Designing a minibinder against a Kutzneria SH3 domain-containing protein

How does a helical binder cover an exposed aromatic patch while also satisfying the charges and backbone groups around it? Burying rings favors nonpolar side chains, but a polar group shielded from water needs a new partner. An SH3 domain-containing protein from Kutzneria sp. poses this problem for a 93-residue minibinder. Every structure and outcome here comes from computational prediction, with nothing measured at the bench.

Target sequence: MGLAALAAVGFALPAAAAPTANQGVFTADGVKIRTCAATTCTGKGSGYKGQSVTVYCYKYGTAPGPGFNEVWFSVRDNATGVSGFAHSGGPDQRYFTGTAGVPQC

Starting binder: GYSLEQLLRMLRRTRRALRRLRRLRRKQRGLPPDADDDDDGDDEDPSPIGRQIRRVKRQIRKLERQIFDIMMKNGMSYEEAYRILRENADYPQ

Predicted starting complex, target first:
């Protein structure tokens, strides 16, 4: 009975799968990961170019300056285990990949 | 709700309204109509036209968020969504 039951359990896991967070990489150094979506929020750590990142959702927060958008992502730096909010980047630079289609937090 | 195309048209119209307000303010200040369209004074202008400019800027931000939400729901990345917002913009940085 074991092999057929394992297969049934296997397809049940995809059907019950939690929202799949996107996998990406940091594309810049010193990307602050903060306690909330604002430049005044405490930094918990930083992401560095090449480190794996999990991207869960986005929310609106403070813009870091004129012309910057207000979009922040809830992320986990997979190299350090640090989770928090990271700004999406400036007009000329994305700070990490893995953002396609993530839900709003 | 409004469709993405409708929101983009609304955004373009609202950005044009901002340009007209800034041109009017330059005229009221005795500046040439083609003076630098730097928005440096927008947030600090206490006049009625300064308040109207800030109101229009808030409307633009609201439309940009609504558009961004739709693009993300359609599976776009941050980069692609930001590019479309910029390409449909006539708003100086």
């Amino acid at each position: 009975m074991g092999l057929a039951a394992l297969a049934a359990v296997g397809f049940a896991l995809p059907a019950a799968a939690a929202p799949t967070a996107n996998q990406g990489v940091f594309t810049a150094d010193g990307v602050k990961i903060r306690t909330c979506a604002a430049t005044t929020c405490t930094g918990k750590g930083s992401g560095y170019k090449g480190q794996s990142v999990t991207v869960y959702c986005y929310k609106y927060g403070t813009a870091p300056g004129p012309g910057f958008n207000e979009v922040w992502f809830s992320v986990r730096d997979n190299a350090t285990g640090v989770s928090g909010f990271a700004h999406s980047g400036g007009p000329d630079q994305r700070y990490f990949t893995g953002t396609a289609g993530v839900p709003q937090c | 709700g409004y469709s993405l195309e409708q929101l983009l048209r609304m955004l373009r119209r609202t950005r044009r309204a901002l340009r007209r307000l800034r041109r009017l303010r330059r005229k009221q200040r005795g500046l040439p109509p083609d003076a630098d369209d730097d928005d440096d004074g927008d947030d600090e202008d206490p006049s009625p036209i300064g308040r109207q400019i800030r109101r229009v800027k808030r409307q633009i931000r609201k439309l940009e968020r609504q558009i961004f939400d739709i693009m993300m729901k359609n599976g776009m990345s941050y980069e692609e969504a930001y590019r479309i917002l910029r390409e449909n913009a006539d708003y100086p940085q």

The target's strands present Y58, Y60, V71 and F73, and its loops supply the charged E70 and R94. On binder helix 2, R61 and R65 form salt bridges with target E70, while F68, D69 and M72 meet the target tyrosines. In the following loop, the backbone of binder M76 hydrogen-bonds to that of target G101. Binder helix 3 contributes Y78, E79 and Y82. Each step mutates the baseline, meaning the best binder so far.

Step 1. T14S is predicted to bind more weakly. Neither threonine nor serine at this helix 1 position holds a contact with the target. Elsewhere, binder R61 loses its salt bridge to target E70, while binder Y78 and R86 gain contacts with target G89 and P91. The lost ion pair may outweigh these gains, though its link to a distant methyl group is unclear. The baseline stays.

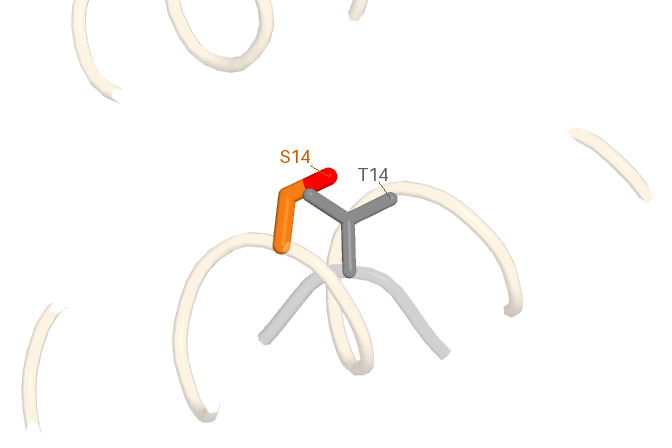
T14S has no target residue close enough to draw; in all close-ups the old side chain is gray, the new one orange and the target's residues blue. The close-ups each come from a single predicted structure, whose polar contacts are dashed; some don't hold up in repeat predictions, and the text doesn't count them.

Step 2. N74A is predicted to be neutral. This helix 2 position makes no lasting target contact before or after, so its amide appears dispensable. The mutation is not kept.

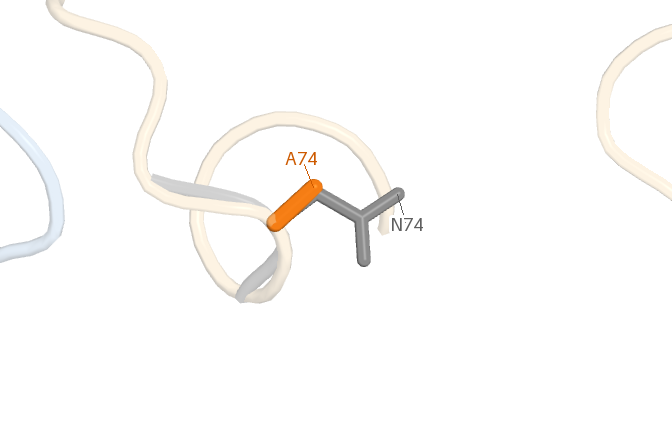
N74A, with no target residue near enough to draw.

Step 3. With R13K+Y82F, predicted binding is greatly reduced. The binder can no longer be placed reliably on the target. Binder R13 lies in helix 1, off the interface, whereas Y82 rests against target P91. Both mutations are conservative, and their effects cannot be separated. Neither is kept.

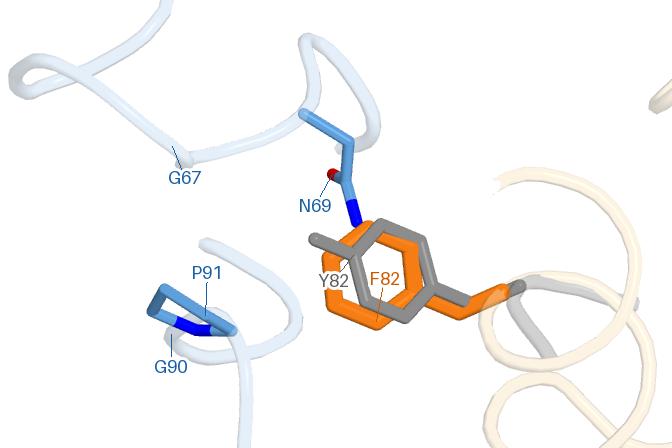
Y82F beside target G67, N69, G90 and P91.

Step 4. R65M+D69H+Y78M underperforms badly in silico, leaving the bound arrangement uncertain. In the baseline, binder R65 pairs with target E70, D69 hydrogen-bonds to target Y58 and Y60, and Y78 touches target F73, S88 and T99. Methionine cannot form a salt bridge, and histidine reshapes the partner offered to the tyrosines. Any of these changes could matter, and all are discarded.

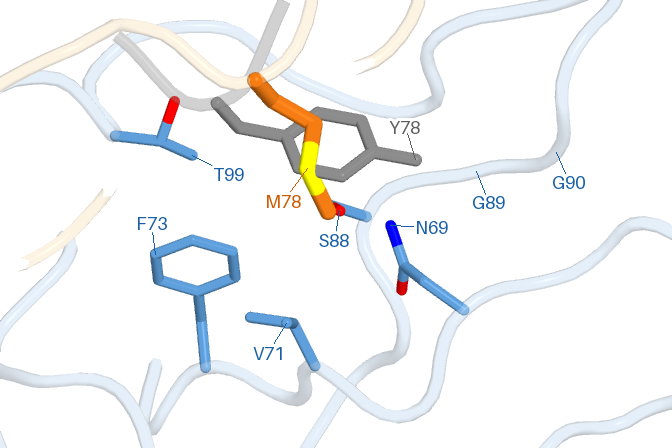
Y78M among target N69, V71, F73, S88, G89, G90 and T99.

Step 5. R65E is predicted to bind far more weakly, and no dependable complex emerges. The binder's arginine lies along target Y60, hydrogen-bonds to it through the backbone, and pairs with target E70. Glutamate would bring a negative charge up to that carboxylate, so repulsion is a likely cause. As a single mutation, it shows that position 65 matters in its own right. Arginine stays.

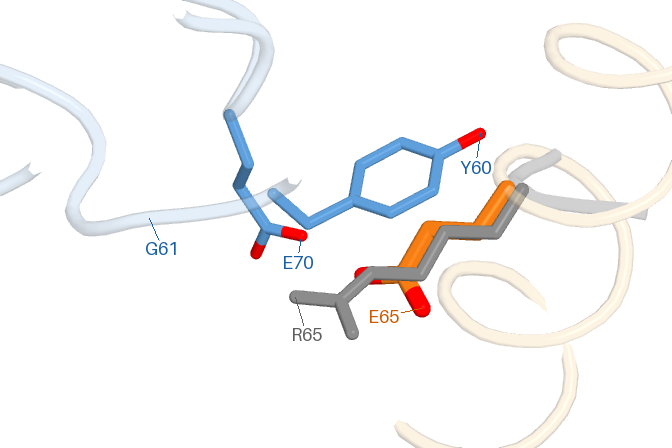
R65E overlaid on the baseline's pose, with target Y60, G61 and E70.

Step 6. M72L+M76S+E79Q is predicted to be strongly deleterious. The model finds no convincing way to dock it. Leucine puts a shorter, branched chain where binder M72 meets target Y58, and glutamine removes the charge that pairs binder E79 with target R94. Serine could in principle keep the backbone bond from position 76 to target G101. The cause is unresolved, and the baseline stands.

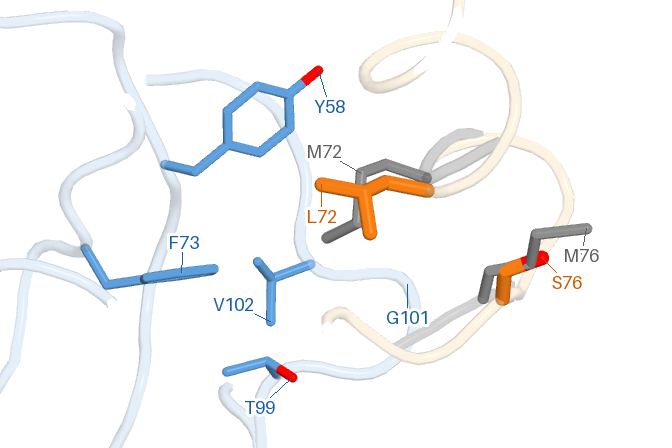
M72L and M76S superimposed on the baseline's pose, near target Y58, F73, T99, G101 and V102.

Step 7. For R65E+F68Y+E79K, predicted binding is sharply reduced, with no trustworthy interface to inspect. R65E is enough to do this alone, so we learn little about adding a hydroxyl to binder F68, which sits against target Y58, Y60 and V71. The same goes for setting a lysine opposite target R94, although like charges should repel. The set is dropped.

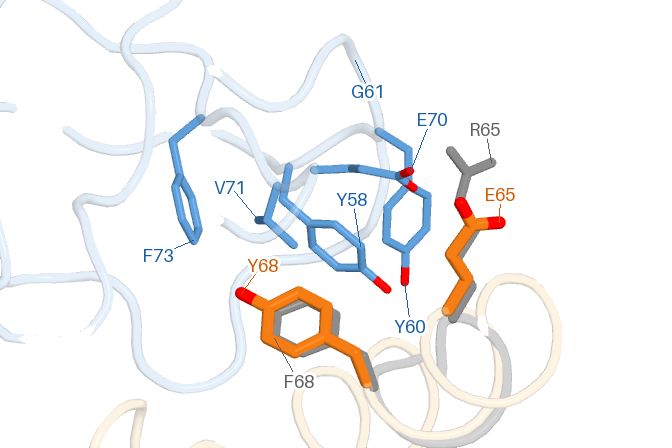
F68Y and R65E laid over the baseline's pose, with target Y58, Y60, G61, E70, V71 and F73.

Step 8. R65K+Y78G+E79K is predicted to bind much more weakly, and its position on the target is undefined. Lysine keeps the charge at binder position 65 but lacks arginine's flat, multiply hydrogen-bonding tip. Glycine removes the side chain facing target F73 and may loosen helix 3, while E79K reverses the charge facing target R94. None can be singled out, and none is carried forward.

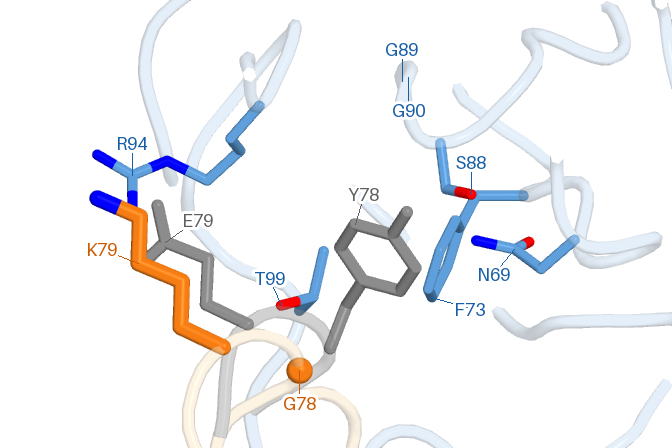
Y78G and E79K mapped onto the baseline's pose, with target N69, F73, S88, G89, G90, R94 and T99.

Step 9. F68D+D69H+Y82F underperforms by a wide margin in silico and yields no reliable complex. Aspartate replaces the binder ring covering target Y58, Y60 and V71 with a charge that is costly to bury. That is a plausible cause, but the binder residues facing the tyrosine hydroxyls and target P91 change too. The baseline is retained.

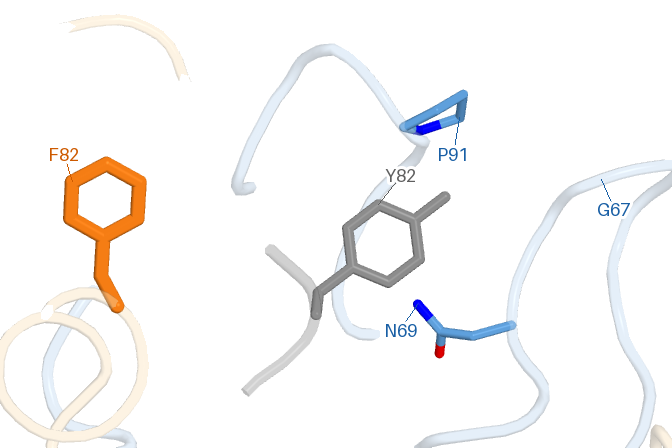
Y82F overlaid on the baseline's pose, beside target G67, N69 and P91.

Step 10. R29L+Y82F is predicted to be highly deleterious, again without a well-defined binding mode, and is rejected. Binder R29, in helix 1, has no stable target contact. As in step 3, Y82F accompanies a mutation off the interface, which suggests that losing the hydroxyl near target P91 is poorly tolerated in this baseline. Y82F has not been tested alone, however.

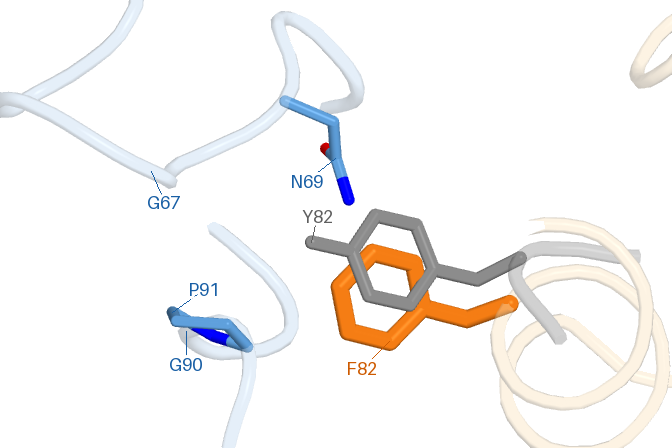
Y82F with target G67, N69, G90 and P91 nearby.

Step 11. Predicted binding is greatly reduced by R65A+F68Q+Y82F, and the docking becomes uncertain. Alanine cannot reach target E70, and glutamine offers a polar amide to the patch that binder F68 covers. Y82F further confounds the comparison. All are set aside.

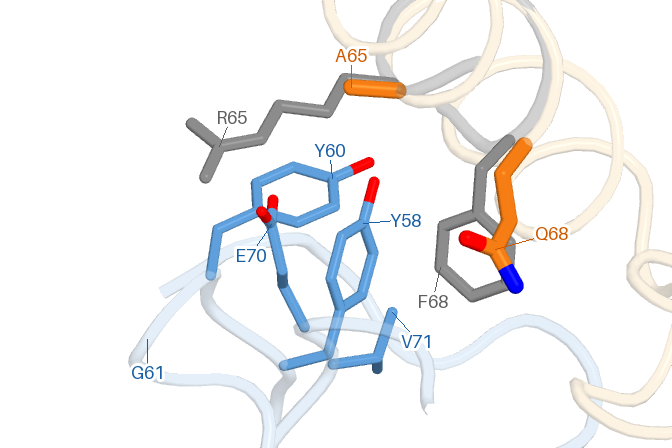
R65A and F68Q superimposed on the baseline's pose, with target Y58, Y60, G61, E70 and V71.

Step 12. Y78A is predicted to bind more tightly and becomes the baseline. The binder's tyrosine touches target F73, S88 and T99 and hydrogen-bonds to the backbone of G89. Alanine gives up S88 and G89 but still touches F73 and T99, and keeps its own backbone hydrogen bond to T99. Binder Y82 also leaves target P91. Perhaps the large ring crowds the site, and a methyl group lets helix 3 settle better. The methionine and glycine tried here cannot test that idea, because both came with changes to R65.

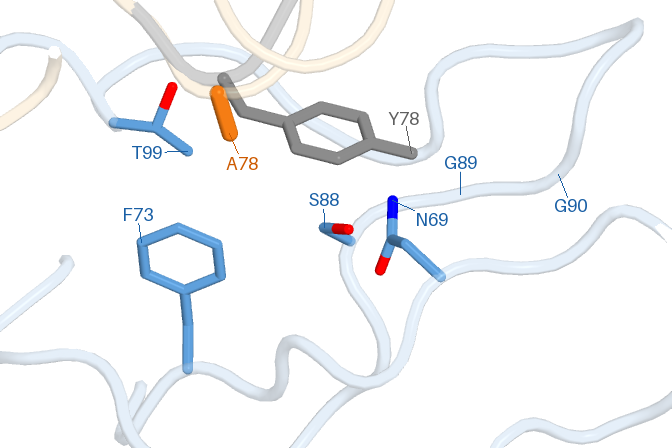
Y78A among target N69, F73, S88, G89, G90 and T99.

Step 13. Y82F+I84V outperforms the baseline in silico and replaces it. With A78 present, binder Y82 touches target N69 and hydrogen-bonds to the backbone of G67. Phenylalanine loses that bond but contacts target N69, V71 and S88. Binder position 84, also in helix 3, stays off the interface, though a contribution from it cannot be excluded. Every earlier Y82F variant still carried Y78, so removing that ring may have opened room near target S88 for this one.

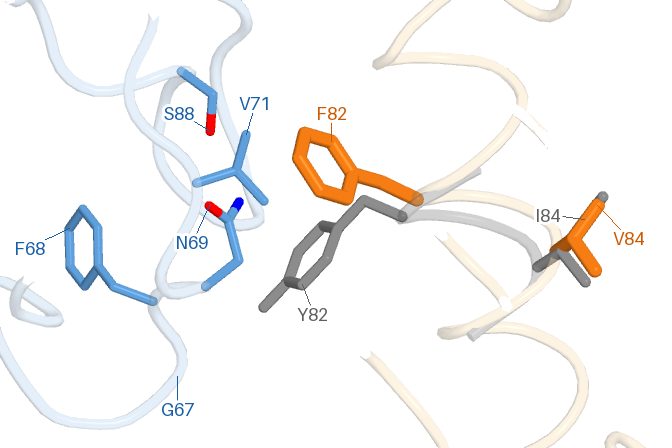
Y82F and I84V, with target G67, F68, N69, V71 and S88.

Step 14. A17K leaves predicted binding essentially unchanged. Neither residue engages the target from this helix 1 position, so the added charge has no evident partner there. It is not adopted.

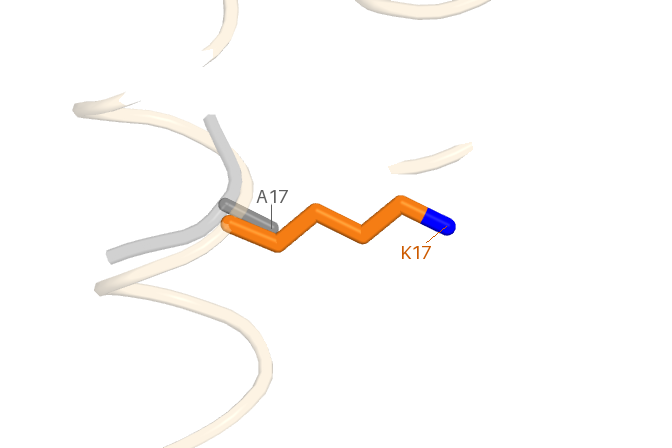
A17K, with no target residue close enough to show.

Step 15. R65M+M72F is predicted to bind far more weakly, and the complex is no longer modelled with confidence. In this baseline, binder M72 nestles among target Y58, F73 and V102, where a rigid ring may fit less well than a flexible chain. R65M also removes a salt bridge to target E70, so either mutation could be responsible. Both are discarded.

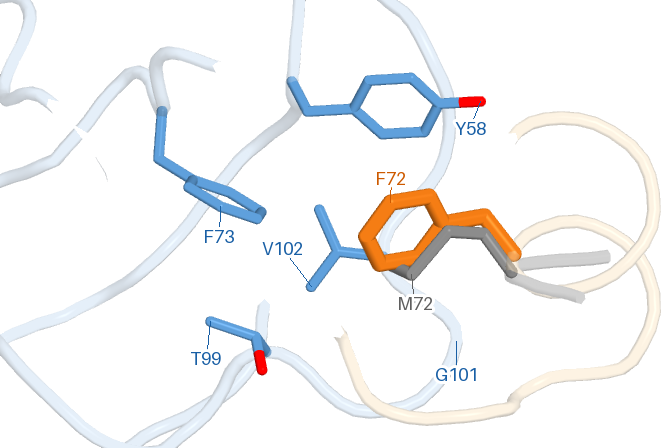
M72F laid over the baseline's pose, near target Y58, F73, T99, G101 and V102.

Step 16. E64K+M76H+D90G is predicted to be beneficial and becomes the baseline. Binder H76 keeps the backbone hydrogen bond to target G101, an interaction that needs no particular side chain. Binder positions 64, in helix 2, and 90, in a loop, have no persistent target contact before or after. The binder becomes more positive overall, but the contacts do not explain the gain or assign it to one mutation.

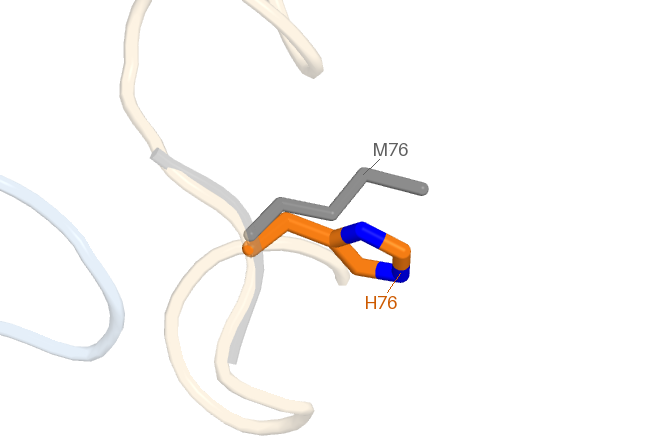
M76H, with no target residue near enough to draw.

Step 17. With R25L+R65Y, predicted binding is reduced, and the baseline stays. Binder position 25, in helix 1, is off the interface. Binder Y65 preserves the contacts with target Y60 and reaches E70, but a neutral hydrogen bond replaces the salt bridge. Binder R61 also loses its close packing with E70. Tyrosine thus seems a partial substitute for arginine, although R25L may share in the decline.

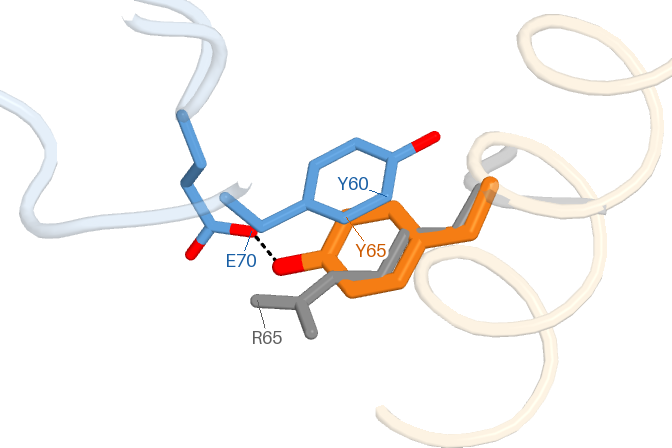
R65Y beside target Y60 and E70.

The best design is that of step 16, carrying E64K+M76H+Y78A+Y82F+I84V+D90G. It is predicted to bind far more tightly than the starting binder, with a confidently modelled interface.

Final binder: GYSLEQLLRMLRRTRRALRRLRRLRRKQRGLPPDADDDDDGDDEDPSPIGRQIRRVKRQIRKLKRQIFDIMMKNGHSAEEAFRVLRENAGYPQ

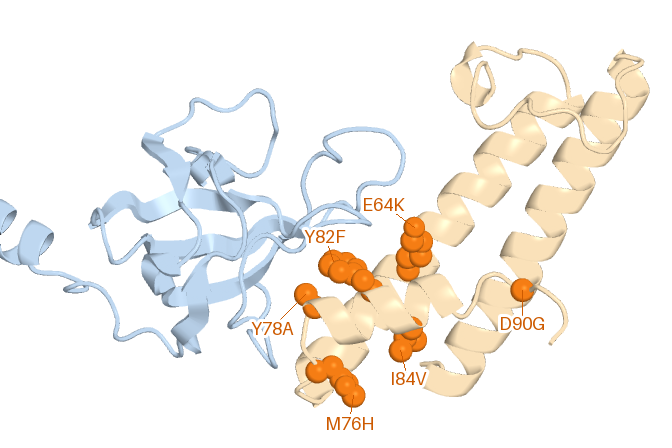
The whole final complex, with the target in pale blue, the binder in pale orange and side chains that differ from the start as orange spheres.

What does this target want? The predictions favor arginine at binder position 65, lying along target Y60 and joining binder R61 in pairing with target E70. They favor keeping nonpolar F68 and M72 over the target's aromatic patch, D69 for the target tyrosines, and acidic E79 opposite target R94, though none of these last four was mutated alone. The binder loop at positions 76 and 77 runs along target A100 and G101, and its hydrogen bond comes from the backbone.

On helix 3, the predictions favor a small alanine at binder position 78, against target F73 and T99, together with phenylalanine at 82, against target N69, V71 and S88. They most clearly disfavor a negative charge at binder position 65. They also caution against removing its positive charge, putting polar residues at 68, placing lysine opposite target R94, or introducing F82 while the bulky Y78 remains.